The target is RPABC3, a subunit of DNA-directed RNA polymerases I, II and III, from Sordariomycetes.

Target sequence: MAGLGSDAQLFEDNFRVHKLSDKKYDRVDRIYATSEDKSIEITLDINNELFPCKEGDELNMLIATSLHYDGTKDDERGWRDVAKMGASEGSLADQYDYVCYGKIYKFEDGEDGQTIKAYISFGGLLMSLVGPYKKLTPLRVEYVYLLVRRR

Starting binder sequence: GEDDLFELAFEILNDLLQMDKEEKKKFVKELGLTPEILLHWAVFKFKEFYKEGELEEYMEMAGSIVSEAYGVDLEEVKKRFEEILKEQ

This is the structural model for those sequences.
């Protein structure tokens, strides 16, 4: 089990987009992606103007409670302070193509008793993750950043 | 899968329906929801589960959720609902 960059980085994995749904609203695509080992399934509403996505895309996804490289907590002014620091001046966001902030809405146990479902709202752009307890239980927090980049 | 996020959106709408006005305001702020997103969910729910003859009643109920949560005029919200319905 490879470690994440800090305790604030809760989940990181690589995904392949295998389906895009018919749009139900303008500017939002719903993507369906599966991790490389197929243990995790993600459904995600994504702003298609900010991050256009298509079937076959390979994405790295990170979920974190802080954008600081060392995991220190953000506050209302933290982003300005991070931008002025030396080797850690940038935030994690600088390494990613798409970043959003959201609230974890709820968890449900999976039908097989070995998985959980996590549901997140990024300002109404919804996400679900279904996968093993061991990989997803760290998401038992209130607020997270989702960071996505193409591989 | 494929319906999980629609079910979640409908659950959120149902939760909002059960809240008083102040609870609605706090809830939409905490989740970062907007009138536009809520109305799109409501229109989709209408199209999936309701008949044309139920439109006015449904629009009153769904519009009230948004009107109360954001302090906006109900008739303006209902007008936007109808616009979204026609676009879909």
């Amino acid at each position: 089990m490879a470690g994440l960059g800090s305790d604030a980085q809760l989940f990181e994995d690589n995904f392949r987009v295998h389906k895009l749904s018919d749009k139900k609203y303008d500017r939002v695509d719903r993507i369906y992606a599966t991790s490389e080992d197929k243990s995790i399934e993600i459904t995600l509403d994504i702003n298609n103007e900010l991050f256009p996505c298509k079937e076959g895309d390979e994405l790295n996804m990170l979920i974190a409670t802080s954008l600081h490289y060392d995991g220190t907590k953000d506050d209302e002014r933290g982003w300005r302070d991070v931008a002025k620091m030396g080797a850690s001046e940038g935030s994690l966001a600088d390494q990613y193509d798409y970043v959003c902030y959201g609230k974890i809405y709820k968890f449900e146990d999976g039908e097989d008793g070995q998985t959980i479902k996590a549901y997140i709202s990024f300002g109404g752009l919804l996400m679900s993750l279904v996968g093993p307890y061991k990989k997803l239980t760290p998401l038992r927090v209130e607020y997270v950043y989702l960071l996505v980049r193409r591989r | 899968g494929e319906d999980d996020l629609f079910e979640l959106a409908f659950e959120i709408l149902n939760d909002l329906l059960q809240m008083d006005k102040e609870e609605k305001k706090k809830f939409v702020k905490e989740l970062g929801l907007t009138p536009e997103i809520l109305l799109h969910w409501a229109v989709f729910k209408f199209k999936e589960f309701y008949k044309e003859g139920e439109l006015e009643e449904y629009m009153e109920m769904a519009g009230s959720i948004v009107s109360e949560a954001y302090g906006v005029d109900l008739e303006e919200v209902k007008k936007r609902f109808e616009e979204i319905l026609k676009e879909q």

All structures and effects here are computed, by comparing predicted interfaces, and none is measured.

## Mutant 1: positions 5 and 41

The starting binder, our first template, receives L5->I and W41->V. In helix 1, L5 rests against target R30, T43, L126, M127 and S128. In helix 3, W41 hydrogen-bonds to target Y25 and contacts G124 and L126.

With these substitutions, the complex is predicted to be far less stable. No reliable pose emerges. Isoleucine's branch near the backbone may fit poorly, or valine may be too small to replace a ring. The template stays.

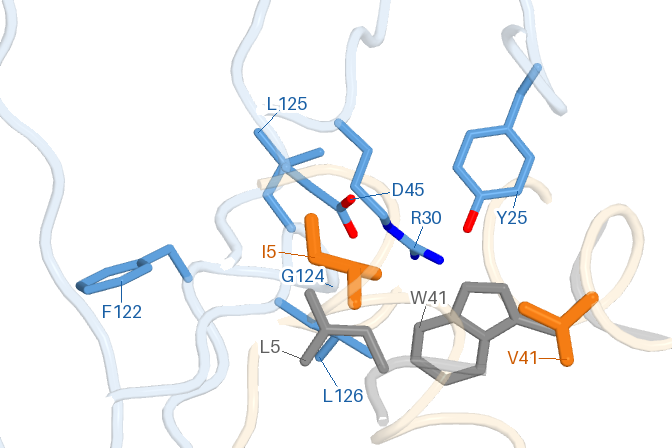
L5->I and W41->V are overlaid on the template pose near target Y25, R30 and L126, with old side chains gray, new ones orange and target residues blue. The close-ups each come from a single predicted structure, whose polar contacts are dashed; some don't hold up in repeat predictions, and the text doesn't count them.

## Mutant 2: positions 9 and 77

Next come A9->E and V77->A. A9, in helix 1, only grazes target L126, and V77, in helix 5, has no lasting target contact.

The mutant's predicted affinity increases greatly. E9 forms salt bridges with target K24 and R30 and lies against L126, despite the like charge of nearby D45. A77 stays off the interface, so the charge pairing is the likelier cause, though it is not tested alone. This mutant becomes the template.

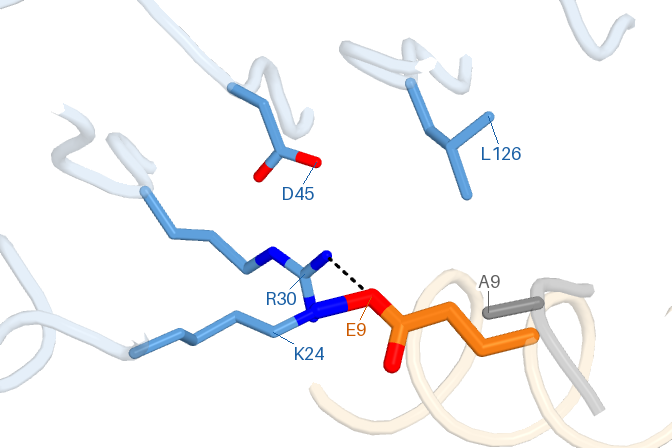
A9->E is shown with target K24, R30, D45 and L126.

## Mutant 3: positions 5 and 8

L5->A and L8->E alter neighboring turns of helix 1. L5 covers the target patch from R30 and T43 to L126 and S128, while L8 meets target Y105, Y119 and L126.

The predicted binding outlook is strongly negative, and the model cannot place the binder with confidence. Alanine probably leaves a gap, while glutamate puts a charge against a largely nonpolar surface. Neither is kept.

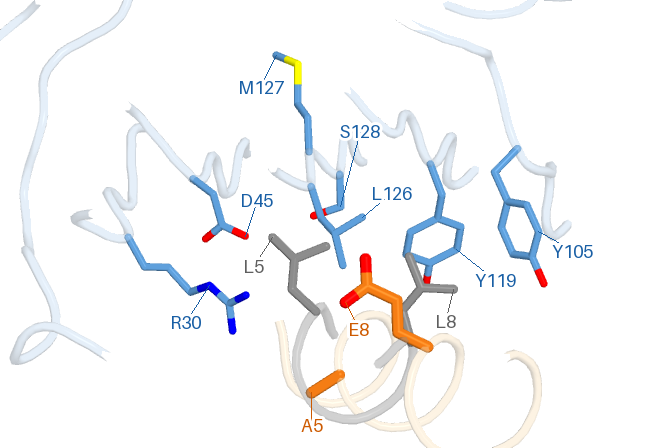
L5->A and L8->E are overlaid on the template pose near target R30, Y105, Y119 and L126.

## Mutant 4: positions 27 and 37

This mutant combines F27->Y and I37->M. F27, in helix 2, leans on target Y105, and I37, in helix 3, on target G124.

If the binder acquires both, the complex is expected to be much less stable. No trustworthy pose remains to explain why. The added hydroxyl or the more flexible methionine might disturb close packing. Both are dropped.

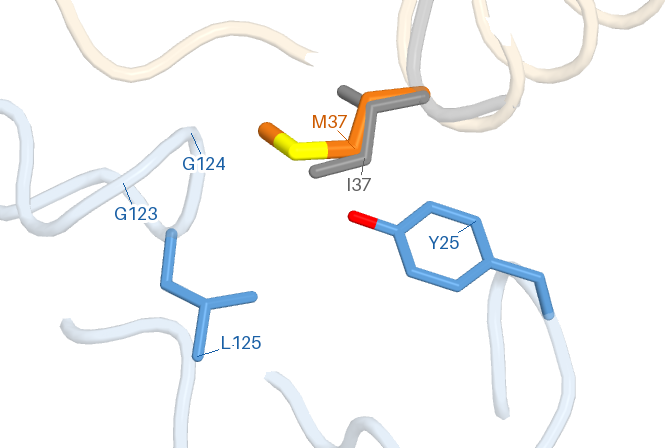
I37->M is overlaid on the template pose beside target Y25, G123 and G124.

## Mutant 5: positions 11 and 31

The substitutions are E11->D and L31->I. In helix 1, E11 pairs with target K106, close to E108. In helix 2, L31 contacts target K103, Y105 and S121, with a backbone hydrogen bond to S121.

Computed affinity is roughly maintained. The shorter D11 loses the salt bridge, while I31 retains only the Y105 contact and the backbone bond. The lost contacts therefore seem dispensable. The template is unchanged.

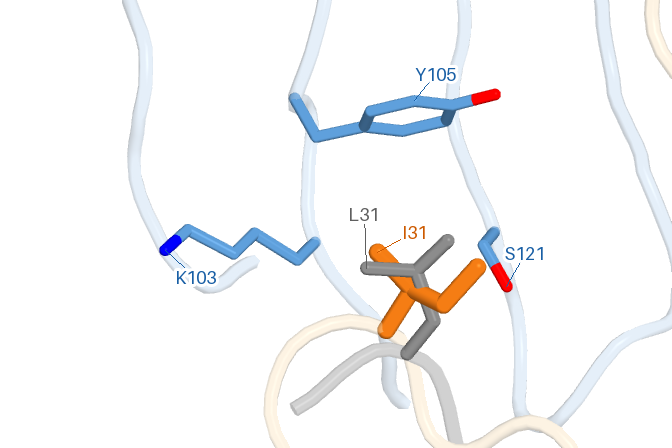
L31->I is shown with target K103, Y105 and S121.

## Mutant 6: positions 9 and 30

Here E9->S accompanies E30->L. E9 bridges to target K24 and R30, and E30, in helix 2, lies against target K103.

The modelled outlook for binding is very poor, with no dependable pose. Both substitutions remove an acid beside a basic target residue, so lost attraction is a plausible cause. Both glutamates stay.

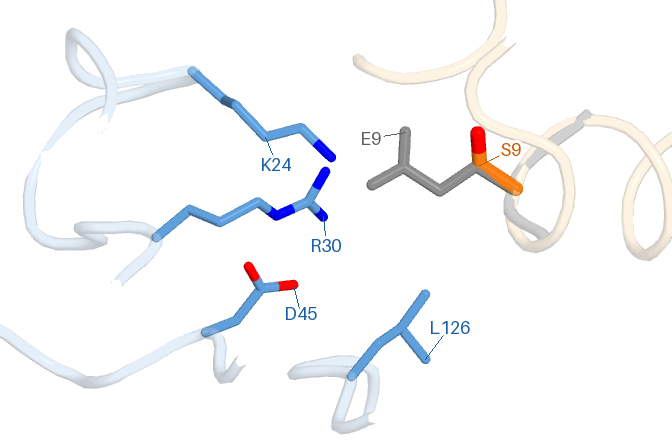
E9->S is overlaid on the template pose near target K24, R30 and D45.

## Mutant 7: positions 41 and 44

W41->Y and F44->M both fall in helix 3. In this template W41 touches target L126, and F44 has no persistent target contact.

With this pair, the complex is predicted to be more stable. Y41 keeps the L126 contact and hydrogen-bonds to the backbone of target G124, while M44 makes no steady contact. Binder I12 also reaches L126, although binder E2 loses a backbone bond to target Y32. A ring that both packs and hydrogen-bonds may explain the gain, but M44 could contribute indirectly. This is the new template.

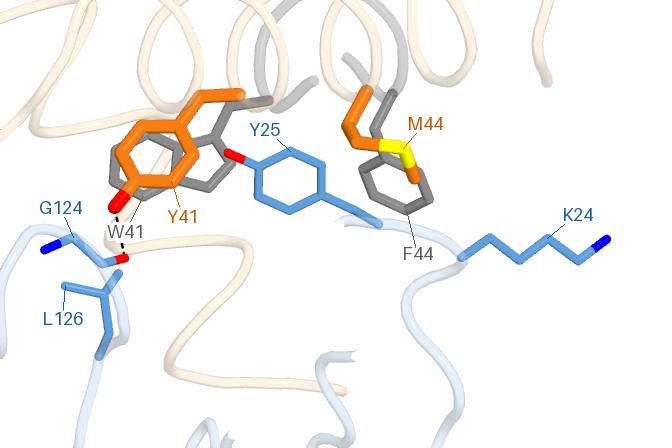
W41->Y and F44->M are shown with target K24, Y25, G124 and L126.

## Mutant 8: positions 9 and 33

The template now receives E9->Q and L33->I. E9 pairs with target R30, and the loop residue L33 brushes target S121, G123 and G124.

Predicted affinity decreases. Q9 touches L126 and hydrogen-bonds to R30, but cannot form a salt bridge. I33 sits much as leucine does, while binder E30 loses its salt bridge to target K103 and backbone bond to Y143. Weaker charge pairing probably matters, and the mutant is set aside.

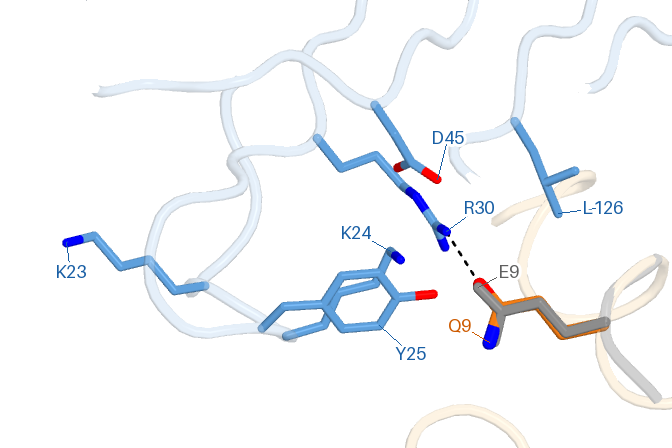
E9->Q is shown with target K24, Y25, R30 and D45.

## Mutant 9: positions 3 and 11

D3->E lengthens one acid and E11->D shortens another. D3, just before helix 1, pairs with target R30 and hydrogen-bonds to Y32. E11 pairs with target K106.

The computed binding outlook is sharply negative. The binder adopts a different pose, with E3 making no steady contact and D11 just skimming target G123. Since mutant 5 tolerates D11, suspicion falls on E3, although the templates differ. Neither is adopted.

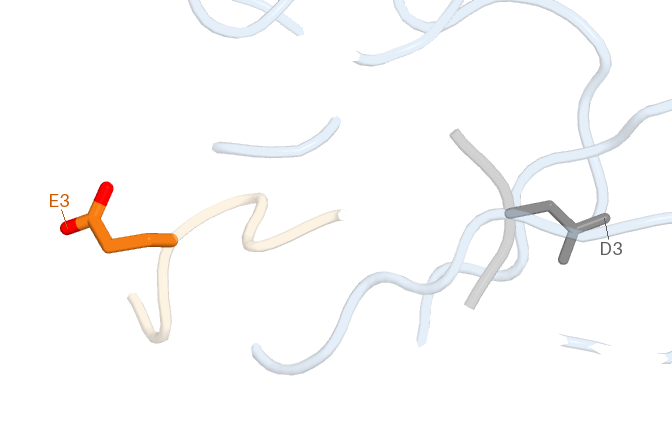
D3->E is shown with the old binder overlaid on the new pose and no target residue near enough to draw.

## Mutant 10: positions 30 and 41

This mutant carries E30->I and Y41->N. E30 has a salt bridge to target K103 and a backbone bond to Y143. Y41 engages target G124 and L126.

Once both are introduced, the complex is expected to be far less stable, and no credible pose is found. Isoleucine cannot pair with lysine, and asparagine lacks tyrosine's reach and ring. Either could be responsible. The template stands.

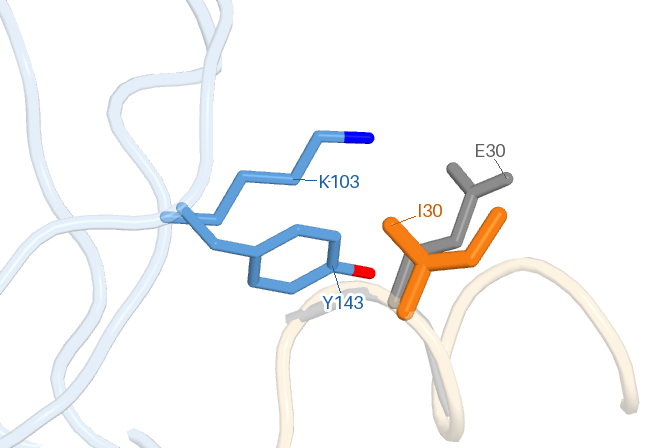
E30->I is overlaid on the template pose beside target K103 and Y143.

## Mutant 11: positions 8 and 40

L8->Q is paired with H40->L. L8 nestles among target Y105, Y119 and L126, and H40, in helix 3, rests on target Y25.

Modelled affinity falls steeply. L40 still meets Y25, and Q8 hydrogen-bonds to Y105 and the backbone of target M127. However, the pose shifts, pulling binder L5 off target R30 and T43 and binder D4 off K117. The polar Q8 may find partners at the expense of the overall fit. Both are rejected.

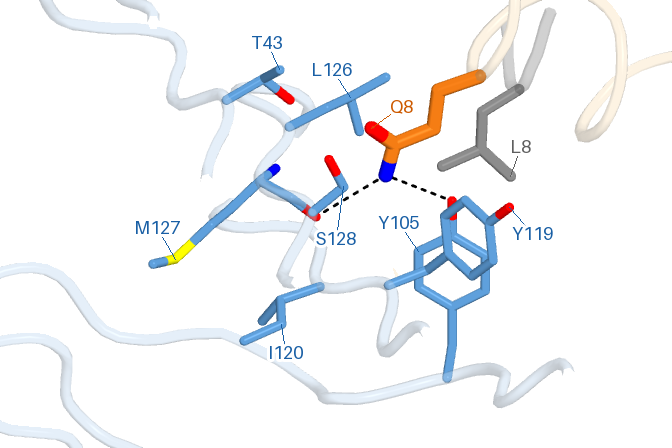
L8->Q is shown with target Y105, Y119, L126 and M127.

## Mutant 12: positions 9 and 37

The next pair is E9->R and I37->Q. E9 bridges to target R30 near D45, and I37 contacts target Y25 and G124.

The predicted outlook is highly unfavorable, and the binder has no well-defined placement. Arginine could be repelled by R30 despite the nearby D45, and glutamine makes a nonpolar contact polar. Neither goes forward.

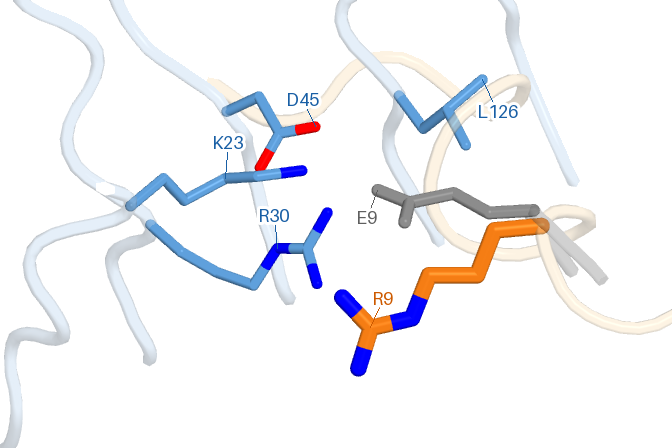
E9->R is overlaid on the template pose near target K23, R30 and D45.

## Mutant 13: positions 9 and 40

E9->A restores the starting residue, alongside H40->N. E9 pairs with target R30, and H40 lies on target Y25.

With both in place, the complex is computed to be much less stable. N40 still touches Y25, but A9 merely grazes target L126. This mirrors mutant 2 and again points to the salt bridge, though N40 may share the cost. The template is retained.

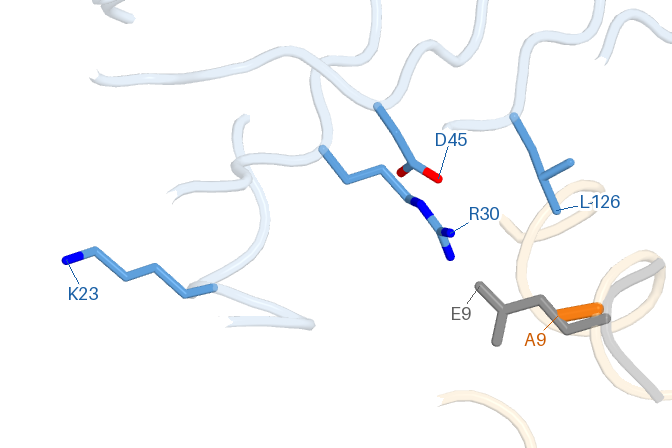
E9->A is shown with target R30, D45 and L126.

## Mutant 14: positions 3 and 40

D3->K and H40->K introduce positive charges. D3 engages target R30 and Y32, and H40 contacts target Y25.

Predicted affinity stays about the same. K3 finds a different partner, target E108, though close to K106, and K40 still lies on Y25. Binder E9 gains a hydrogen bond to Y25, while binder D4 loses target K117 and binder L8 loses Y105 and L126. Gains and losses apparently balance, so the template stays.

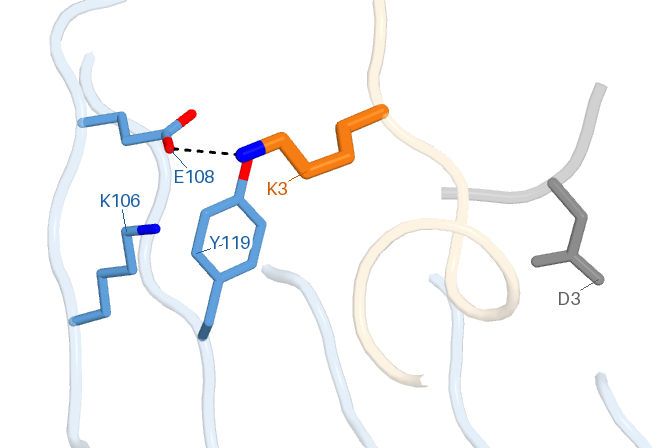
D3->K is shown near target K106, E108 and Y119, with the old binder overlaid on the new pose.

## Mutant 15: positions 8 and 36

Here the substitutions are L8->S and E36->D. L8 sits against target Y105, Y119 and L126, whereas E36, in helix 3, has no regular target contact.

The modelled binding outlook is strongly negative. D36 stays off the interface, and S8 hardly reaches Y119 and L126. The pose shifts, and binder L5 leaves target T43 and L126. Lost nonpolar bulk at position 8 is the likelier cause. Both are discarded.

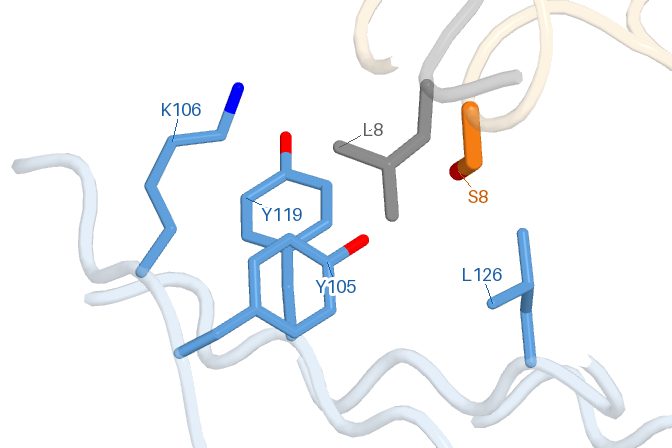
L8->S is shown with target Y105, Y119 and L126.

## Mutant 16: positions 9 and 11

E9->D and E11->P change helix 1, where E9 pairs with target R30 and E11 with target K106.

Given these substitutions, the complex is predicted to be far less stable. D9 still bridges to R30 and hydrogen-bonds to target Y32, while P11 touches target Y119. The pose shifts, with binder F10 replacing L5 against target R30 and T43. Proline may distort the helix, or the shorter acid may pull it out of place. Neither is kept.

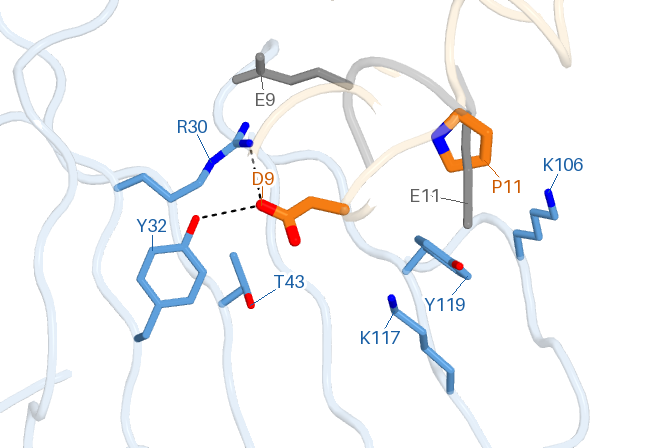
E9->D and E11->P are shown near target R30, Y32, K106 and Y119, with the old binder overlaid on the new pose.

## What the target asks of a binder

The best design is mutant 7, carrying A9->E, V77->A, W41->Y and F44->M. It has a confidently modelled interface and is predicted to bind far better than the starting binder.

Final sequence: GEDDLFELEFEILNDLLQMDKEEKKKFVKELGLTPEILLHYAVMKFKEFYKEGELEEYMEMAGSIVSEAYGVDLEEAKKRFEEILKEQ

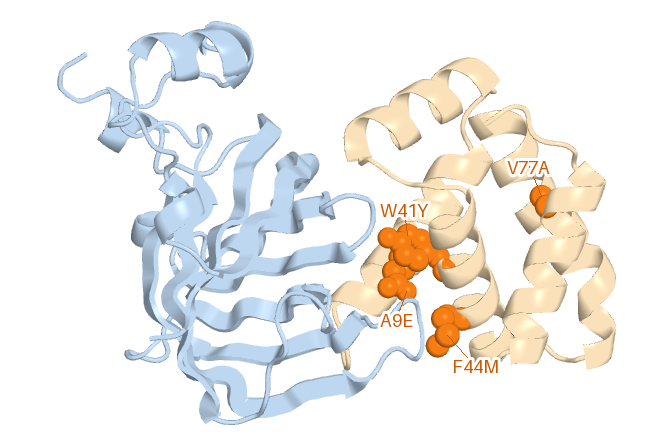
The final complex has the target in pale blue, the binder in pale orange and the substituted side chains as orange spheres.

Because substitutions come in pairs, each preference is an inference. The predictions favor a nonpolar center, with binder L5, L8 and I12 around target L126, and I37 against target Y25 and G124. At binder position 41 they favor tyrosine, which touches L126 and hydrogen-bonds to the G124 backbone.

Around this center, they favor glutamate at position 9 facing target R30, with support from binder E30 at target K103. Binder D3 and D4 add salt bridges to target R30 and K117, although mutant 14 trades these away at little predicted cost. Positions 11, 31 and 40 also accept some change.

The predictions disfavor small or polar residues at position 8, shrinking position 5 or 41, replacing I37, removing the charge at 9 or 30, and placing proline within helix 1.